Minibinder design against hydroxyacylglutathione hydrolase

The target was hydroxyacylglutathione hydrolase from Candidatus Riesia pediculischaeffi, or possibly one domain of it. The site lay along the edge of a β-sheet and took in neighboring loops and part of a helix. All structures and binding effects described here were computed, and none was measured.

Target sequence: MPGHTSGHLLYYEKPYLFCGDTLFSGGCGKIFEGTTQQMFRSILLIKSFPQNTLICCAHEYTVKNLKFAKLLLPNDNHIKRYLDHSQKRVSKFLPTVPSTLEVEKKINIFLRCGDENIRRSLKKVGIEWRGIDSLKTGEHETFSILRKMRDRF

Starting binder, 88 residues: MKEILRLLAEYPDTSDPESYFYYLLKMAERIFKREKFSKEEFAEIFWAFKRFLSRYPKKFTEKEIERLYKMLLNLFRKFGFNLKVIKI

The two are predicted to dock like this:
Amino acid sequence: MPGHTSGHLLYYEKPYLFCGDTLFSGGCGKIFEGTTQQMFRSILLIKSFPQNTLICCAHEYTVKNLKFAKLLLPNDNHIKRYLDHSQKRVSKFLPTVPSTLEVEKKINIFLRCGDENIRRSLKKVGIEWRGIDSLKTGEHETFSILRKMRDRF
Amino acid sequence: MKEILRLLAEYPDTSDPESYFYYLLKMAERIFKREKFSKEEFAEIFWAFKRFLSRYPKKFTEKEIERLYKMLLNLFRKFGFNLKVIKI
């Protein structure tokens, strides 16, 4: 299944999920081969794992991802606190990964594509949704917009 | 264990990264035969191997990467780290 450049596979040994370049702390992978729909489905599959799942991703992009998220949601307390926490860890040369899926569901905007605050923020910058009456259609469209915006960040 | 993790964190400028990977894999196998490892320790080493391969994508063709992951998976399963593979 495409959705990234290589490895269409997750490796799982509870609670460890080795997700490569699909999901990062605070973000998701770029789309080189395939569609935003394929990546979004992969992200939803990961989201369905137990809350204590450890996200063992390939790269640590946590601080940059959270800075992007804070730009979008400047008043979100989970993002503000986790960005501060992550910056402190980096300053002490401590890793920010793995994170738990529970935490990622709070701070990772790519796992929060149904969040009304995200939709409101995107509307403020002139983004329009087609299919606004359908939550699932709107969620994939939100995911695609966020991925494109992160690519330019 | 510290030595294999240290070597997996290095990215030597080598003309033969596949042979270097094989060396690391043989080192891991020797360590796994000699010592008992917890699930947490296996996960840490497996993750380090995956990150190593992710940082060298331009050094390996797609077929080489697939082969290296299969070898890695087989090694860890041999020693009881029973990774499930989920296609996405």
């Amino acid at each position: 299944m495409p959705g990234h450049t290589s490895g269409h596979l997750l490796y799982y040994e509870k609670p460890y999920l080795f997700c490569g370049d699909t999901l990062f702390s605070g973000g998701c992978g770029k789309i080189f081969e395939g569609t935003t729909q394929q990546m979004f489905r992969s992200i939803l599959l990961i989201k369905s794992f137990p809350q204590n799942t450890l996200i063992c991703c390939a790269h640590e992009y946590t601080v940059k991802n959270l800075k992007f998220a804070k730009l979008l949601l400047p008043n979100d307390n989970h993002i503000k606190r986790y960005l501060d926490h992550s910056q402190k860890r980096v300053s002490k040369f401590l890793p920010t990964v793995p994170s738990t899926l529970e935490v990622e569901k709070k701070i990772n905007i790519f796992l929060r594509c149904g969040d009304e605050n995200i939709r409101r923020s995107l509307k403020k910058v002139g983004i329009e949704w087609r299919g606004i009456d359908s939550l699932k259609t709107g969620e994939h469209e939100t995911f695609s917009i966020l991925r494109k915006m992160r690519d330019r960040f | 264990m510290k030595e294999i993790l240290r070597l997996l964190a290095e990215y030597p400028d080598t003309s033969d990264p596949e042979s270097y990977f094989y060396y690391l894999l043989k080192m891991a196998e020797r360590i796994f035969k000699r010592e008992k490892f917890s699930k947490e320790e296996f996960a840490e080493i497996f993750w380090a191997f995956k990150r190593f391969l992710s940082r060298y994508p331009k050094k390996f063709t797609e077929k080489e990467i697939e082969r290296l992951y299969k070898m890695l998976l087989n090694l860890f399963r041999k020693f009881g780290f029973n990774l499930k593979v989920i296609k996405i």

In the starting model, binder residues 84 to 88 ran alongside the target's His8 to Tyr12, pairing backbone to backbone. The binder's third helix lay across the target's Tyr11, Tyr16 and Phe18, with its fourth helix nearby. Every substitution below was made in the binder, and each mutant was compared with the baseline, the leading design at that point, beginning with this one.

1. Alanine in place of Glu40, isoleucine in place of Leu83 and glutamine in place of Ile88 made a much poorer predicted binder. Position 40, in the third helix, only grazed the target's Tyr16 either way. Ile83, in the loop before the binder's strand, lost the target's Phe18. Terminal Gln88 added hydrogen bonds to the target's Gly7, His8 and Ser42, so extra polar contacts did not ensure a gain.

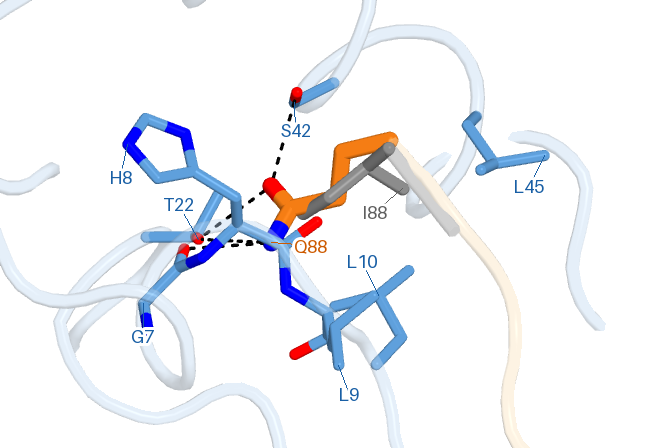
Glutamine in place of Ile88 near the target's Gly7, His8, Leu10 and Ser42, with the old side chain gray, the new one orange and target residues blue. Throughout, dashed lines are the polar contacts of just the one model drawn; a bond that most other predictions lack is treated as absent in the text.

2. With glutamine in place of Ile88 alone, predicted affinity decreased sharply. Isoleucine had rested against the target's His8, Leu10 and Ser42 while its backbone paired with His8. Glutamine held only Ser42, with a hydrogen bond. A polar amide was probably a poor replacement for hydrocarbon in this partly nonpolar recess.

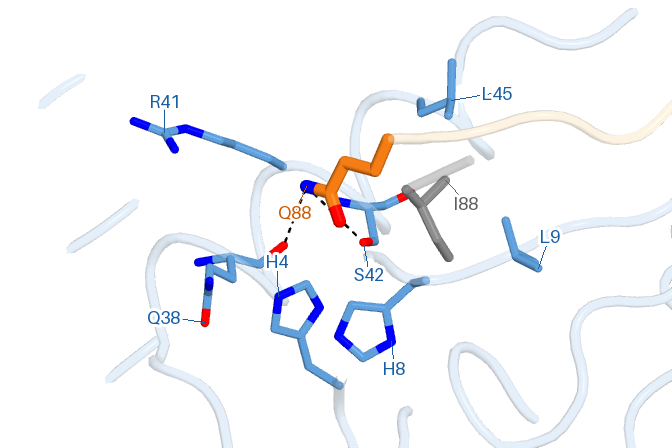
Glutamine in place of Ile88, with the target's His8, Ser42 and Leu45.

3. Leucine in place of each of Tyr69, Phe81 and Val85 came out far behind in the prediction. Leu69, in the fourth helix, met the target's Ala58, loop residue 81 lost Phe18, and strand residue 85 lost Leu9. The binder settled differently, and its Trp47 gave up Phe18 and hydrogen bonds to the backbone of the target's Cys56 and Cys57. No single substitution could be blamed.

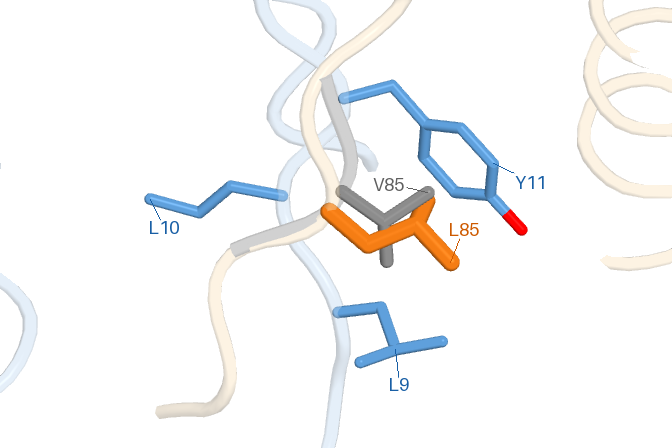
Leucine in place of Val85, with the target's Leu9, Leu10 and Tyr11.

4. Phenylalanine in place of Leu83, isoleucine in place of Lys84 and tryptophan in place of Ile88 left the binder much less likely to bind, by the model. Phe83 traded the target's Phe18 for Glu13, while Ile84 kept the backbone pairing with Tyr12. Trp88 reached the target's Leu9 and Leu45 but lost its pairing with His8. The larger side chains may have fitted poorly at either end of the strand.

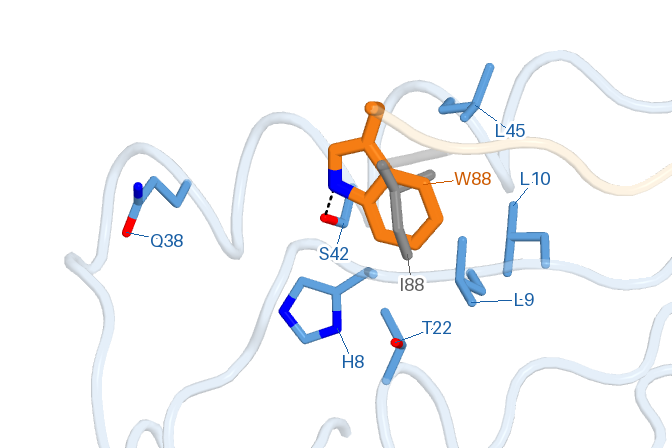
Tryptophan in place of Ile88, with the target's His8, Leu10, Ser42 and Leu45.

5. Tryptophan in place of Val85 brought a large decrease in predicted affinity. Valine, whose branched shape suits a strand, had sat against the target's Leu9 and Tyr11. The mutant could not be placed reliably on the target, plausibly because an indole ring was too big for that space.

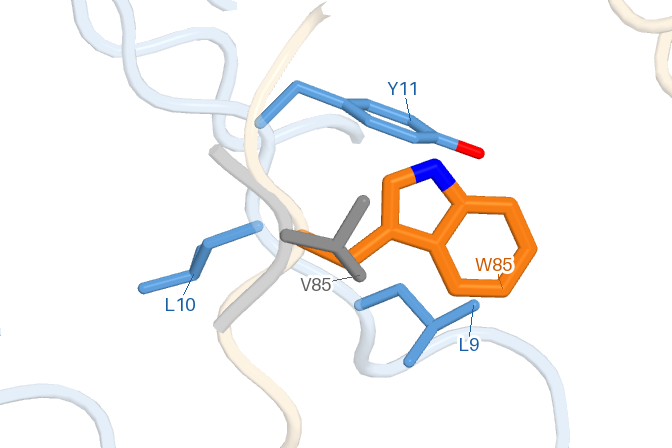
Tryptophan in place of Val85, with the target's Leu9, Leu10 and Tyr11.

6. The mutant with valine in place of Glu40, lysine in place of Phe46 and aspartate in place of Glu62 was a far poorer predicted binder. Its position on the target was uncertain. Glu40 and the fourth helix's Glu62 had made little contact, whereas Phe46, in the third helix, had lain against the target's Tyr11 and Phe18. A charge on that aromatic patch was a likely, though unisolated, cause.

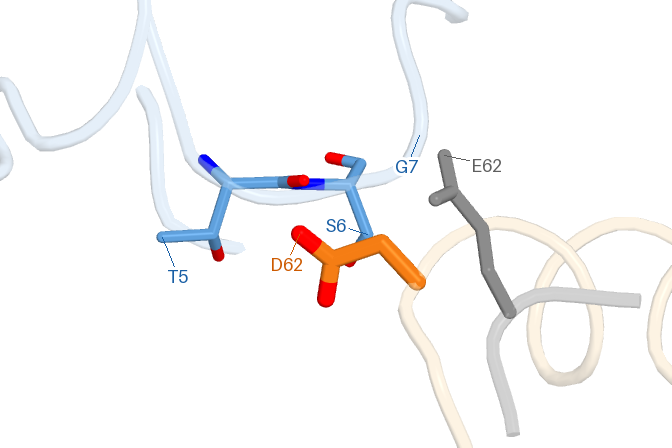
Aspartate in place of Glu62, laid onto the baseline's pose, near the target's Thr5, Ser6 and Gly7.

7. Asparagine in place of Lys36, tyrosine in place of Trp47 and glutamine in place of Ile88 fell far behind in the prediction. Loop position 36 stayed clear of the target. Tyr47, smaller than tryptophan, lost the target's Val97 and the hydrogen bond to Cys56. Gln88 again bonded to the target's Ser42, and since it had been costly alone, the effect of tyrosine remained unknown.

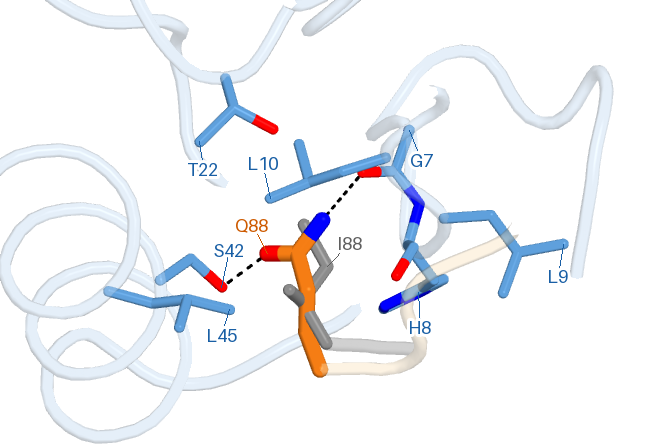
Glutamine in place of Ile88, with the target's His8, Leu10 and Ser42.

8. Phenylalanine in place of Ser54 made the design much less likely to bind, by the model. Serine, in the third helix, had only brushed the target's Ala58 and His59. The ring reached the loop residues Gly20, Asp21 and Ala58, and these added contacts did not explain the decline.

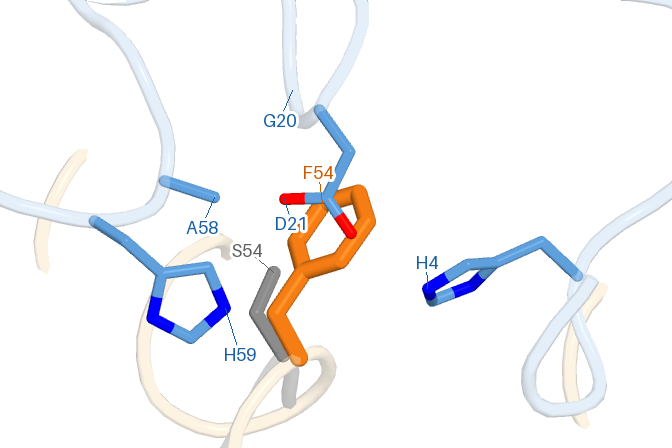
Phenylalanine in place of Ser54, with the target's Gly20, Asp21, Ala58 and His59.

9. Phenylalanine in place of Ser54, aspartate in place of Glu66 and methionine in place of Tyr69 gave a better predicted binder, which became the baseline. Phe54 covered the target's Gly20, Asp21, Ala58 and His59. In the fourth helix, previously unengaged position 66 now formed hydrogen bonds to the target's Tyr11 and Leu9 backbone, while Met69, like tyrosine, only skimmed Tyr11. The binder's Glu62 also bonded to the target's His8. Given mutant 8, the gain needed one or both fourth-helix substitutions, whose slimmer or shorter side chains may have let that helix sit closer.

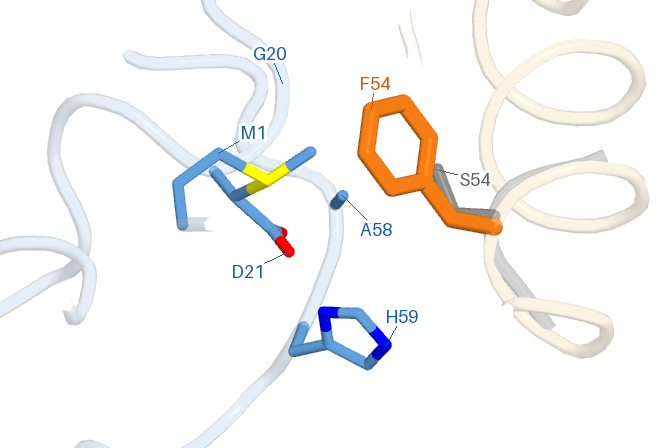
Phenylalanine in place of Ser54, with the target's Met1, Gly20, Asp21, Ala58 and His59.

10. With alanine in place of Glu40, predicted affinity decreased greatly. Both residues made only glancing contact with the target's Tyr16, yet the binder moved. Its Phe46 lost the target's Tyr11, and its Trp47 lost Phe18 and the hydrogen bond to Cys56. Nothing at position 40 itself accounted for this.

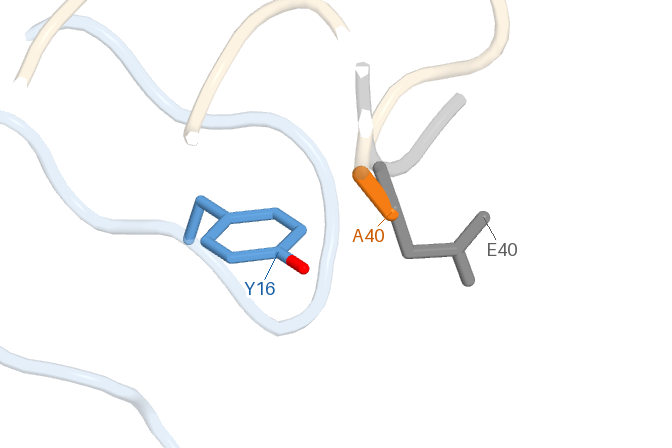
Alanine in place of Glu40, beside the target's Tyr16.

11. Aspartate in place of Lys39, isoleucine in place of Phe46 and glutamine in place of Phe54 came out far behind in the prediction. No dependable binding arrangement emerged. Lys39, in the third helix, had lain against the target's Glu13 and bonded to the Lys14 backbone, so aspartate may have been repelled by Glu13. Both phenylalanine rings were also gone, leaving the cause unresolved.

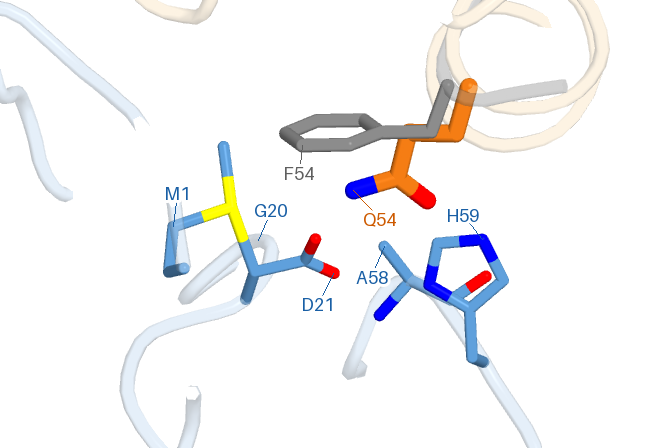
Glutamine in place of Phe54, laid onto the baseline's pose, near the target's Gly20, Asp21, Ala58 and His59.

12. Glutamine in place of Ile88 made a much poorer predicted binder than the current baseline. It touched only the target's Ser42, losing Leu10 and the backbone pairing with His8. The echo of mutant 2 supported a preference for isoleucine over a polar side chain here.

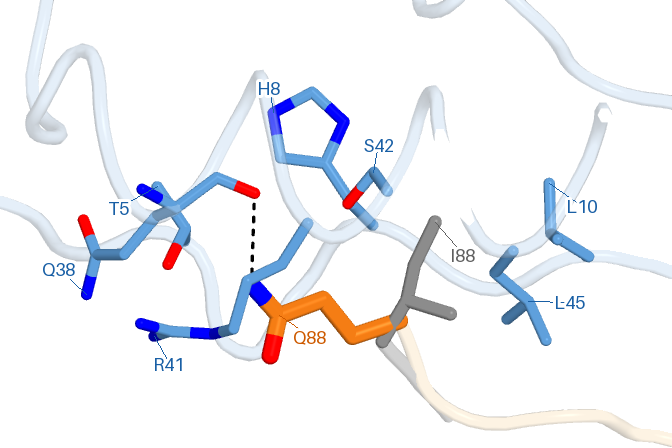
Glutamine in place of Ile88, with the target's His8, Leu10, Ser42 and Leu45.

13. Histidine in place of Lys50 increased predicted affinity and was carried into the baseline. Lysine, in the third helix, had offered a hydrogen bond to the backbone of the target's Phe18. Histidine instead nestled against Tyr11 and Phe18, which the binder's Met69 and Phe81, respectively, now also engaged. A compact, largely uncharged ring probably suited this aromatic patch better. The binder's Asp66 lost its hydrogen bond to Tyr11, which therefore seemed dispensable.

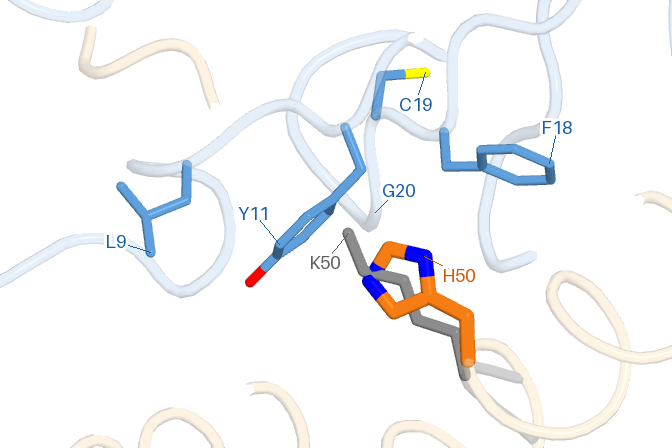
Histidine in place of Lys50, with the target's Tyr11, Phe18 and Gly20.

14. Isoleucine in place of Phe46 left predicted affinity about the same, and the baseline stood. It kept the target's Phe18 but no longer reached Tyr11. With His50 present, a nonpolar side chain seemed sufficient here. That cast more suspicion on the other substitutions in mutant 11, although its baseline had differed.

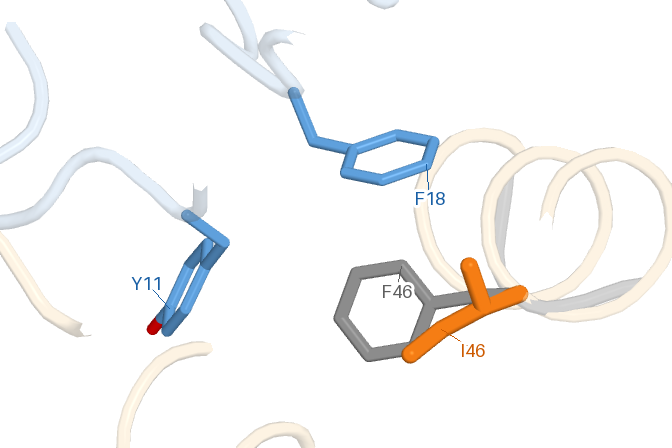
Isoleucine in place of Phe46, with the target's Tyr11 and Phe18.

15. Alanine in place of Glu40, valine in place of Leu73 and proline in place of Lys87 came out level in the prediction and were not kept. Val73, in the fourth helix, met the target's Tyr11 more firmly than leucine had, while Pro87, in the strand, loosened its contact with Leu9. Ala40 still only grazed the target's Tyr16. The contacts did not show why it was tolerated here but costly in mutant 10.

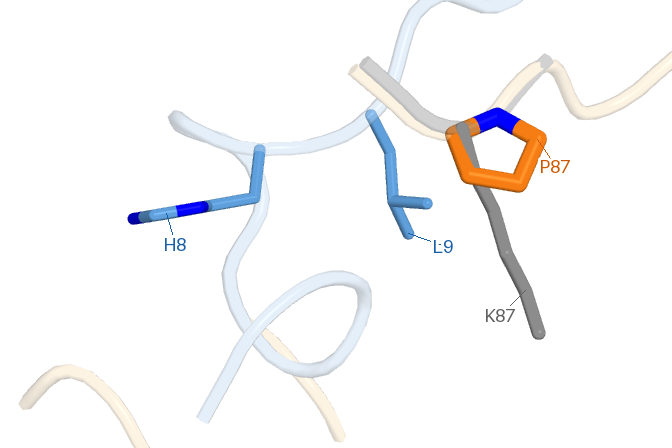
Proline in place of Lys87, with the target's His8 and Leu9.

16. With tyrosine in place of Lys84, the design was about as likely to bind, by the model, and the baseline was unchanged. The backbone pairing with the target's Tyr12 persisted, and the new ring leaned on that residue. This strand position appeared to contribute mainly through its backbone.

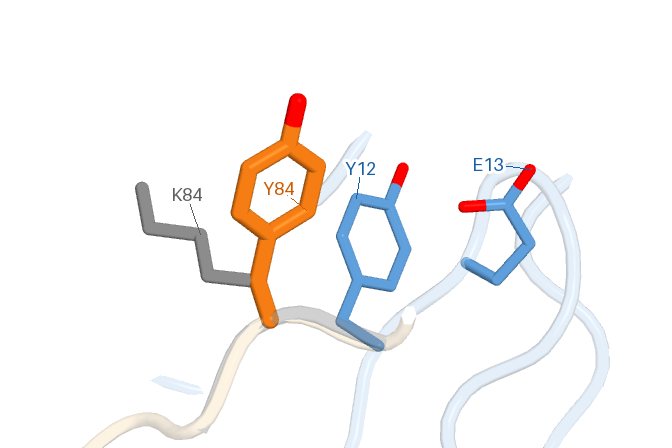
Tyrosine in place of Lys84, with the target's Tyr12 and Glu13.

17. Arginine in place of Lys39 made no real difference to predicted affinity and was not adopted. Both formed a salt bridge with the target's Glu13 and a hydrogen bond to the Lys14 backbone, suggesting that either long, positive side chain would serve.

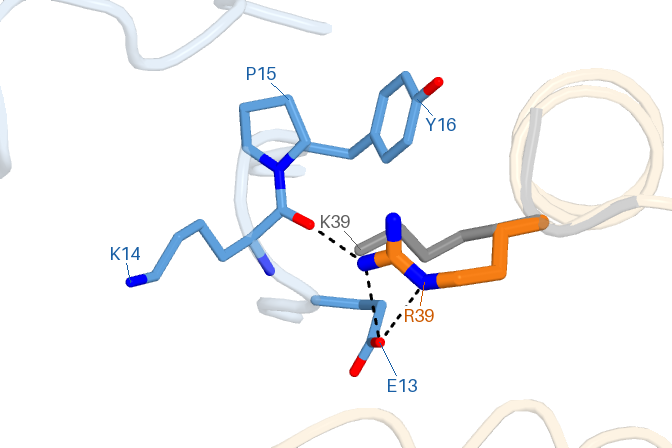
Arginine in place of Lys39, with the target's Glu13, Lys14 and Tyr16.

18. Leucine in place of Glu62, isoleucine in place of Met69 and tyrosine in place of Lys84 gave a comparable predicted binder, leaving the baseline in place. Leu62 gave up hydrogen bonds to the target's His4 and His8, Ile69 kept Tyr11, and Tyr84 again rested on Tyr12. Those hydrogen bonds seemed unnecessary, unless the other substitutions offset their loss.

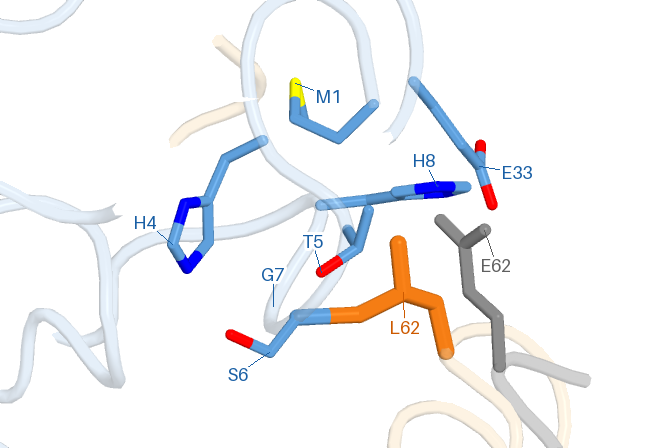
Leucine in place of Glu62, with the target's His4, Thr5, Gly7, His8 and Glu33.

The best design overall was mutant 13, which carried His50, Phe54, Asp66 and Met69. It came out far ahead of the start in the prediction, and its interface was modelled with confidence.

Final binder: MKEILRLLAEYPDTSDPESYFYYLLKMAERIFKREKFSKEEFAEIFWAFHRFLFRYPKKFTEKEIDRLMKMLLNLFRKFGFNLKVIKI

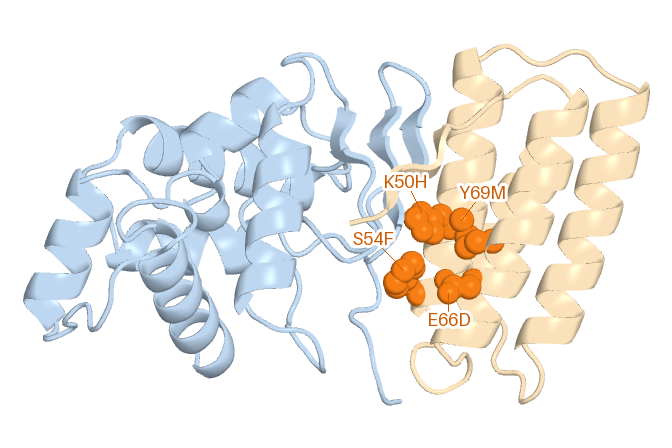
The whole final complex, with the target pale blue, the binder pale orange and side chains that differ from the start shown as orange spheres.

The predictions favored a binder that extended the target's sheet and covered the aromatic patch beside it. Binder residues 84, 86 and 88 paired with the backbone of the target's Tyr12, Leu10 and His8, with a compact valine at 85 and isoleucine filling the terminal recess at 88. Over the target's Tyr11 and Phe18, the model preferred histidine to lysine at binder position 50 and accepted phenylalanine or isoleucine at 46, alongside nonpolar residues at 69, 81 and 83. The binder's Trp47 bridged the target's Phe18, Cys56, Val97 and Pro98, though its replacement was never tested alone. Lysine or arginine at 39 complemented the target's Glu13, and Phe54 was favored only in company with the fourth-helix substitutions.

The predictions weighed most clearly against glutamine at binder position 88 and tryptophan at 85. Lysine at 46 and aspartate at 39 were suspect but appeared only in combinations, and alanine at 40 was a risk despite its slight contact. Across these mutants, the model generally favored keeping the strand paired and the aromatic patch covered, and added contacts alone did not reliably raise predicted affinity.